User: The target is a ubiquitin-like domain-containing protein from core chlorophytes.

Target sequence: MAAYGEDLGNQIFVTLRRGEEWPPKTVDVRVRYEQTIGDLKAAAAKQLGVPLDKQQLFWHGKELTSPYDSRTLLDMDMHTGFALQGYDLTVPPKYWPPVKNTSEGLVIEY

Starting nanobody: QVQLVESGGGLVQPGGSLRLSCAASGFTLGSSDIDITGWFRQAPGQGLEAVAAIRSSGDDTYYADSVKGRFTISRDNSKNTLYLQMNSLRAEDTAVYYCAAFERPYYPGYDGEVYWGQGTLVTVSS

Expert: All structures and binding effects here come from calculation, not experiment.

User: Numbering each chain sequentially, what do Y106→F and Y110→A in the nanobody's CDR3 do?

Expert: Together they are predicted to be neutral, so the starting design remains the parent. Both tyrosines only graze the target. F106 packs against target I108, while A110 has no lasting contact, and gains and losses elsewhere may cancel.

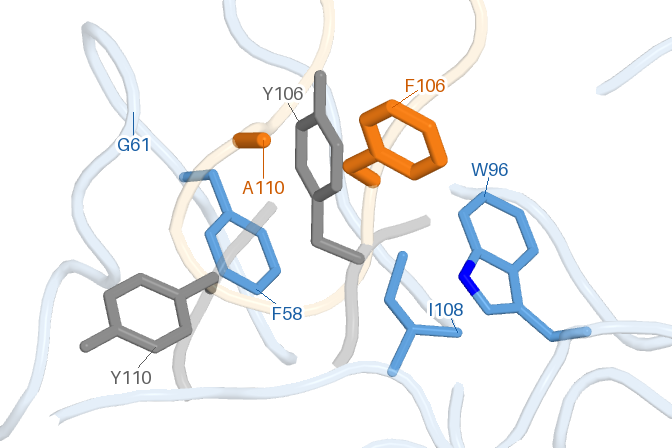
Y106→F and Y110→A, with old side chains gray, new ones orange, and target F58, G61, W96 and I108 blue. Here and below, any dashes link polar atoms that lie close in one sampled model; the text counts only contacts that most of the models share.

User: What about I36→S in CDR1 with G112→S in CDR3?

Expert: Predicted affinity is higher, and this candidate becomes the parent. I36 rests on target W22 and P24; the small, polar serine still packs against W22 and also hydrogen-bonds to it. The backbone hydrogen bond at binder position 112 moves from target Q85 to R17. Either mutation could be responsible.

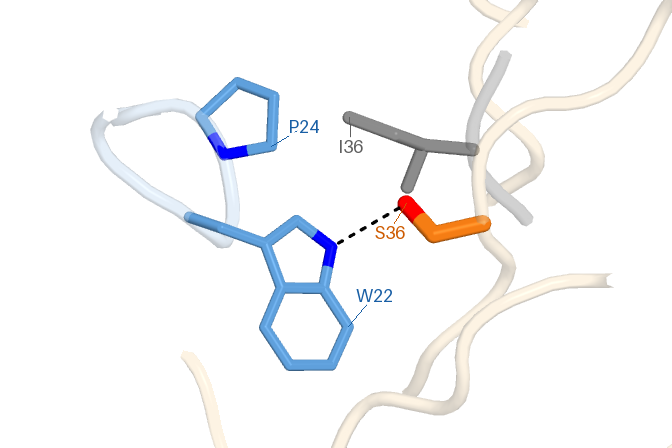
I36→S beside target W22 and P24.

User: And V114→L in CDR3?

Expert: The calculation disfavors it. Valine lies against target strand residues T15 and Q85, whereas leucine touches A83 and Q85, and binder Y110 loses its backbone hydrogen bond to target Y87. The shorter side chain may fit this surface better.

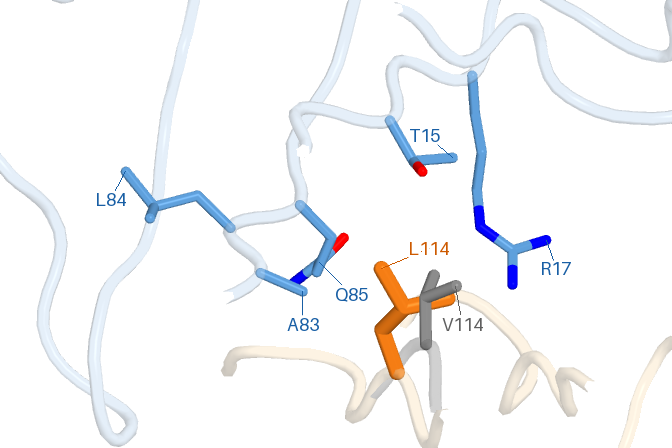
V114→L with target T15, A83 and Q85.

User: How does R55→A in CDR2 fare?

Expert: It is predicted to impair binding severely. Arginine packs against W22 in a target loop, and alanine is probably too short to cover that ring. The candidate cannot be placed reliably on the target, so its contacts are unknown.

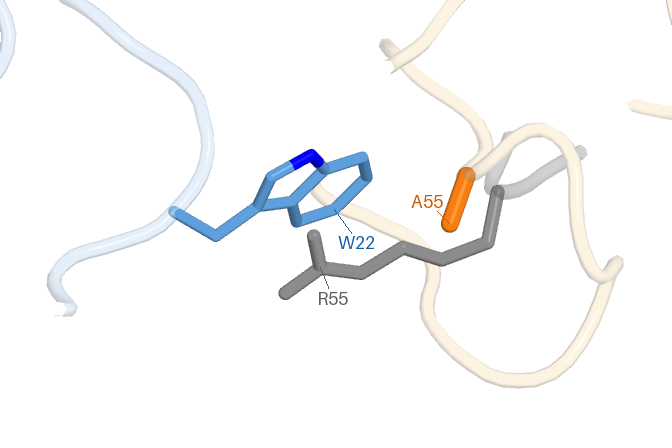
R55→A beside target W22.

User: And R55→Y?

Expert: Predicted affinity is about the same, and the parent keeps arginine. Tyrosine retains the contact with target W22, packs against E20 and hydrogen-bonds to the E20 backbone. The nanobody shifts, however, and its framework residues Q42 and L48 lose contacts, perhaps offsetting those gains.

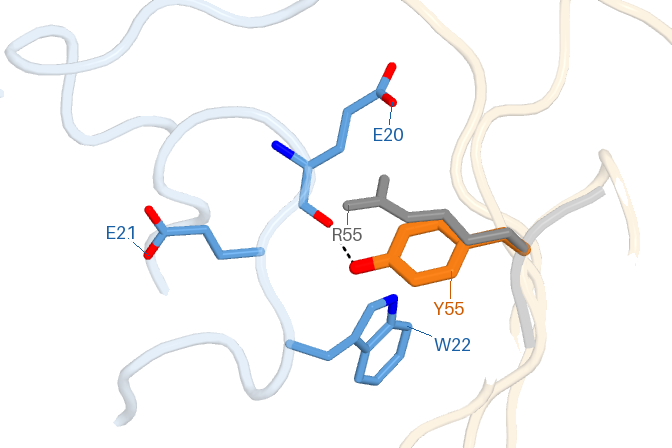
R55→Y near target E20 and W22, with the old binder overlaid on the new pose.

User: What does R55→F do?

Expert: It is predicted to be strongly deleterious. Phenylalanine also meets target W22, and again the pose shifts at the expense of binder Q42 and L48. It lacks tyrosine's hydroxyl and makes no bond to target E20, suggesting that this position needs a polar tip as well as packing.

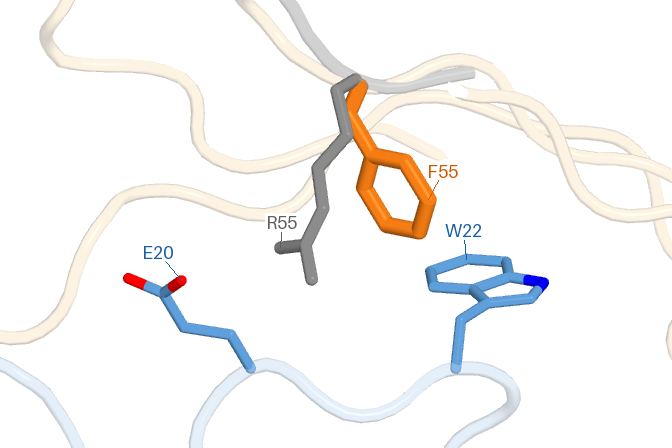
R55→F near target E20 and W22, with the old binder overlaid on the new pose.

User: What happens with D111→M and E113→T in CDR3?

Expert: Predicted affinity is much lower. In the parent, D111 packs against target F58 and G61 and hydrogen-bonds to Q85 and the G61 backbone, while E113 hardly reaches the target. Methionine cannot replace those polar bonds, a plausible cause, but the mutations are not separated and no dependable pose emerges.

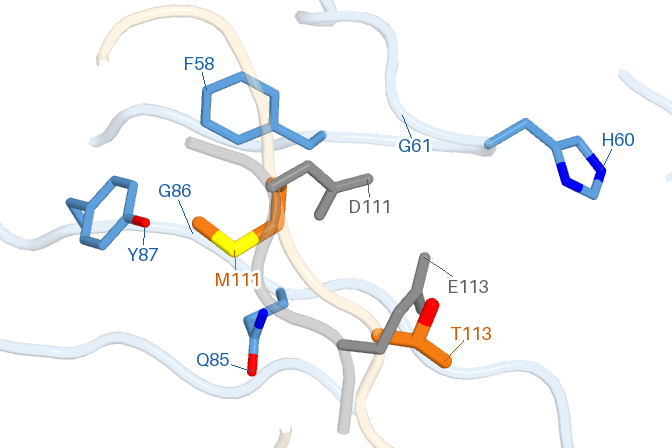
D111→M and E113→T with target F58, H60, G61 and Q85.

User: How about P108→W, also in CDR3?

Expert: This is predicted to improve binding and is carried forward. Proline touches target Y95 and W96; tryptophan spreads across Y87, P93, W96 and P97. Its broad ring likely suits this patch of aromatics and prolines. The pose also shifts, with binder S112 and E113 gaining hydrogen bonds as Y110 and D111 each lose one.

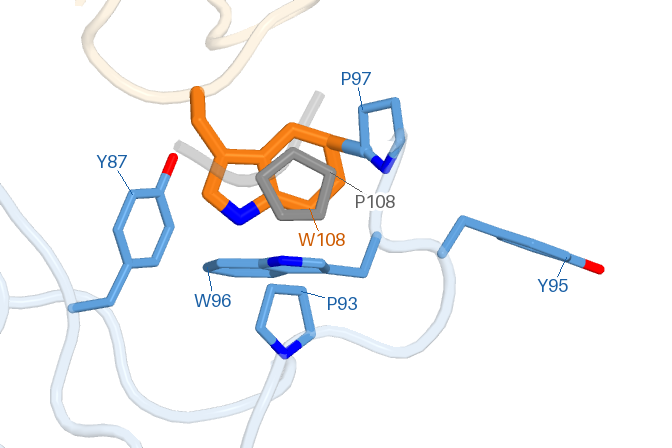
P108→W among target Y87, P93, Y95, W96 and P97, with the old binder overlaid on the new pose.

User: What does S112→P do in that loop?

Expert: The calculation strongly disfavors it. In this parent, serine hydrogen-bonds to target Q85 through both backbone and side chain, whereas proline merely rests against R17. Proline has neither an amide hydrogen nor a hydroxyl, and its rigidity may distort the loop: binder W108 also loses contact with target Y87.

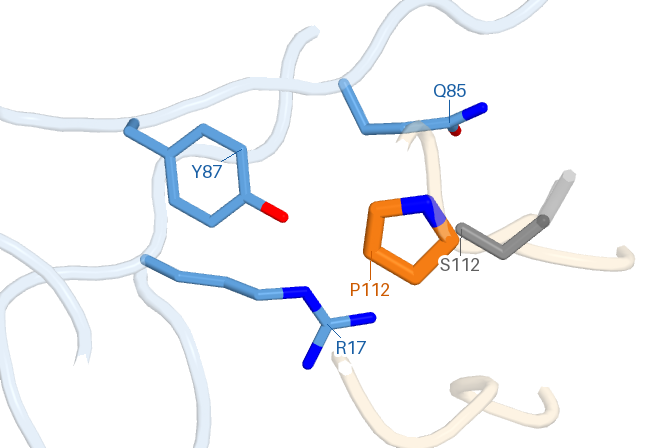
S112→P with target R17, Q85 and Y87.

User: And S112→P together with D59→G in CDR2?

Expert: Predicted affinity is again far below the parent's. Binder position 59 makes no persistent contact as either residue, and P112 once more trades the bonds to target Q85 for packing on R17. Given its effect alone, proline is the likely cause.

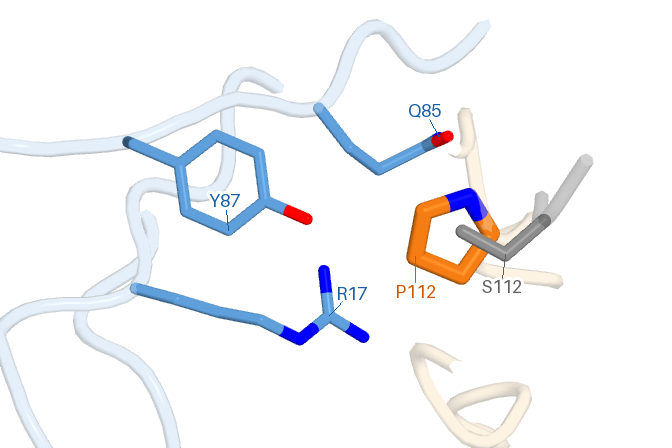
S112→P in the double mutant, with target R17, Q85 and Y87.

User: What about W108→F with G109→L in CDR3?

Expert: The pair is predicted to be deleterious. Of tryptophan's target partners, phenylalanine keeps only W96. Leucine packs against target F58, Q85, G86 and Y87, a surface that glycine only skims. The smaller ring may cost more than leucine adds, or the loop may need glycine's flexibility.

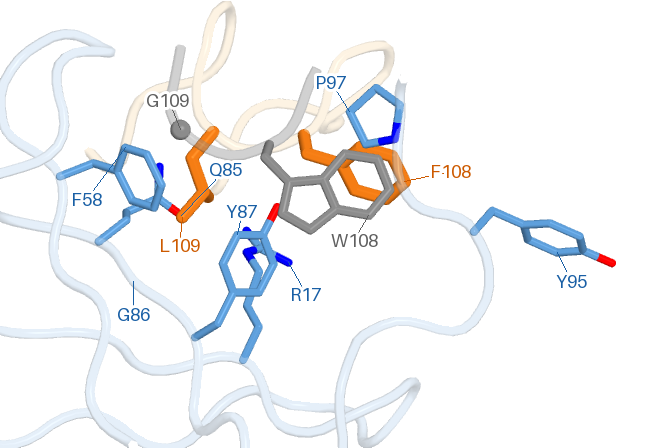
W108→F and G109→L with target F58, Q85, G86, Y87 and P97.

User: Back in CDR2, how does R55→N fare?

Expert: It is predicted to impair binding greatly. Asparagine still touches target W22, so that contact does not explain the drop, although hydrogen bonds to target Q11 and H60 disappear elsewhere. Polarity without the reach of arginine or tyrosine may be insufficient.

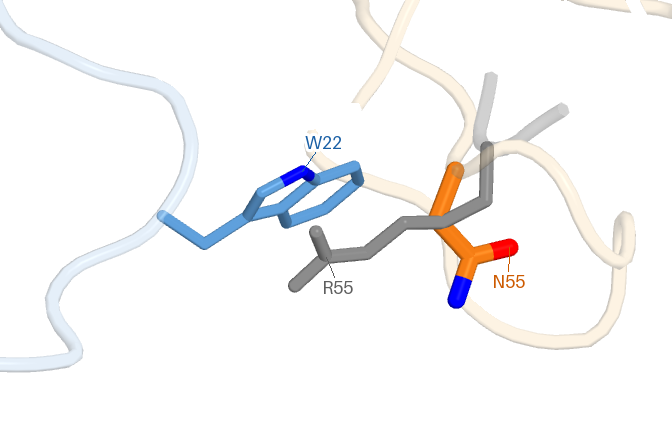
R55→N beside target W22.

User: And S112→G, restoring the starting residue in CDR3?

Expert: The calculation favors it, making this the new parent. Serine's bonds to target Q85 give way to a backbone hydrogen bond with R17, while the backbones of binder G109 and D111 take over at Q85. Glycine's flexibility may permit this arrangement. The result hints that I36→S drove the earlier paired gain, though the loop has since acquired W108.

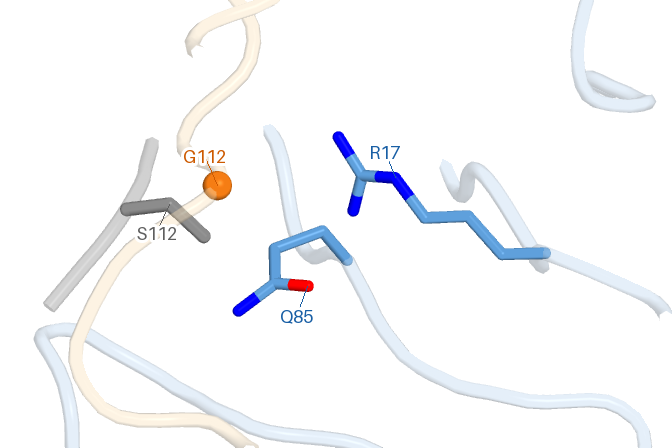
S112→G with target R17 and Q85.

User: What do A53→W in CDR2 and W108→Y in CDR3 do?

Expert: Predicted affinity falls sharply. In the parent, A53 sits against target W22 and P23, while W108 now packs against Q56, F58, Y87 and W96 and hydrogen-bonds to Q56. Tryptophan might crowd the W22 loop, or tyrosine might cover its patch less well. With paired mutations and no trustworthy pose, the cause stays open.

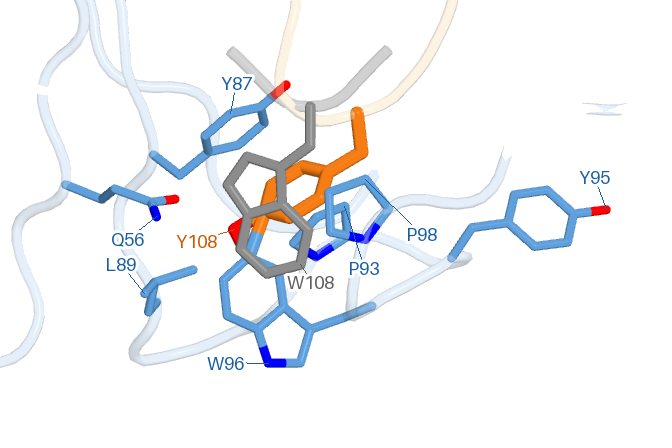
W108→Y with target Q56, Y87, P93 and W96.

User: How about R55→W in CDR2?

Expert: It is heavily disfavored by the calculation. No reliable placement shows whether tryptophan keeps arginine's contact with target W22. A bulky, rigid ring is presumably a poor substitute for a long side chain with a polar end.

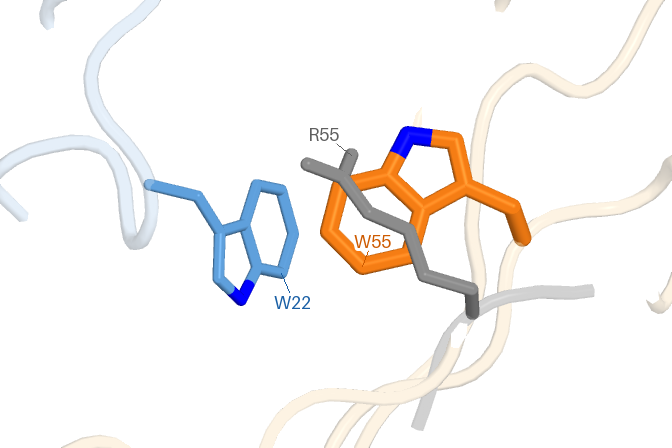
R55→W beside target W22.

User: And Y110→H with E113→H in CDR3?

Expert: This candidate has much lower predicted affinity. Y110 packs against target G61 and L106, whereas H110 makes a backbone hydrogen bond to Y87. H113 bonds to target Q85, which glutamate only brushes, and binder G109 loses its own bond there. Lost packing or competition for Q85 could be responsible.

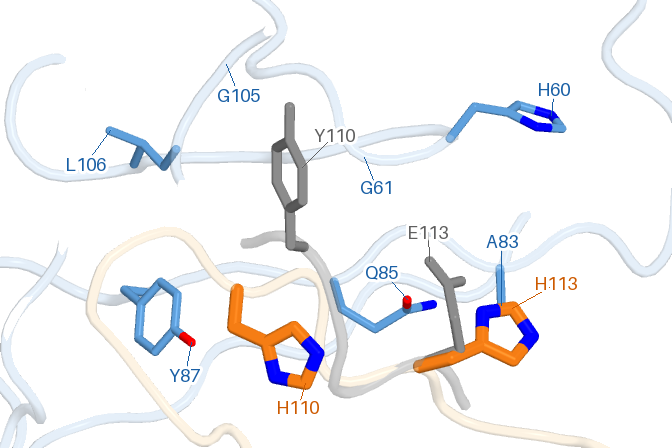
Y110→H and E113→H with target G61, Q85, Y87 and L106.

User: What does W108→I do in CDR3?

Expert: It is predicted to be neutral, so the parent keeps tryptophan. Isoleucine gives up target Q56 and W96 but retains F58 and Y87 and adds P93. Hydrophobic packing without an aromatic ring appears sufficient in this parent.

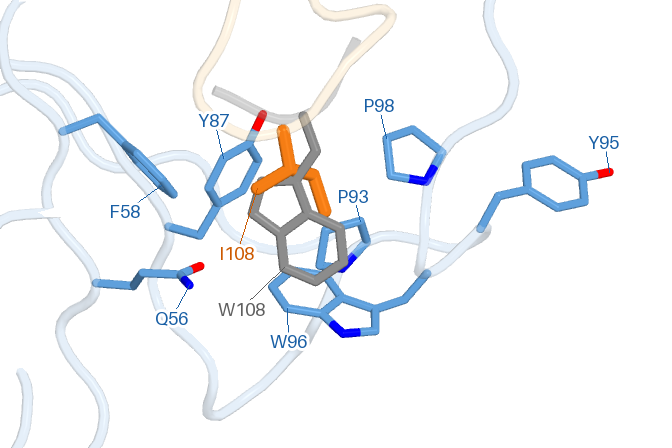
W108→I with target Q56, F58, Y87, P93 and W96.

User: Which design comes out best, and what does this target want from a binder?

Expert: The best carries I36→S and P108→W, with glycine back at 112, and its predicted affinity is far higher than the starting design's.

Final sequence: QVQLVESGGGLVQPGGSLRLSCAASGFTLGSSDIDSTGWFRQAPGQGLEAVAAIRSSGDDTYYADSVKGRFTISRDNSKNTLYLQMNSLRAEDTAVYYCAAFERPYYWGYDGEVYWGQGTLVTVSS

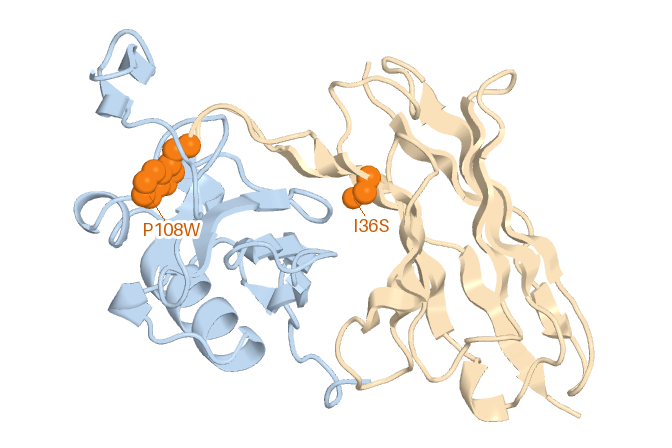
The final complex, with the target pale blue, the binder pale orange and side chains that differ from the start as orange spheres.

The predictions favor surrounding target W22 with binder S36, A53, R55, D60 and Y62. A small hydrogen-bonding residue appears to suit position 36, and position 55 seems to need length and a polar tip, as in arginine or tyrosine.

In CDR3, they favor tryptophan or isoleucine at 108 against target F58 and Y87, glycine at 112, and valine over leucine at 114. This loop's backbone hydrogen-bonds to target R17 and Q85. The framework also contributes, though no mutation tests it: binder L48, Y98 and W116 cover target F13, and Q42 bonds to target D28.

The predictions argue against alanine, asparagine, phenylalanine or tryptophan at binder position 55, and proline at 112. They also favor keeping A53, G109, Y110, D111 and E113, but that evidence comes only from paired mutations, and one pair containing Y110→A is predicted to be neutral.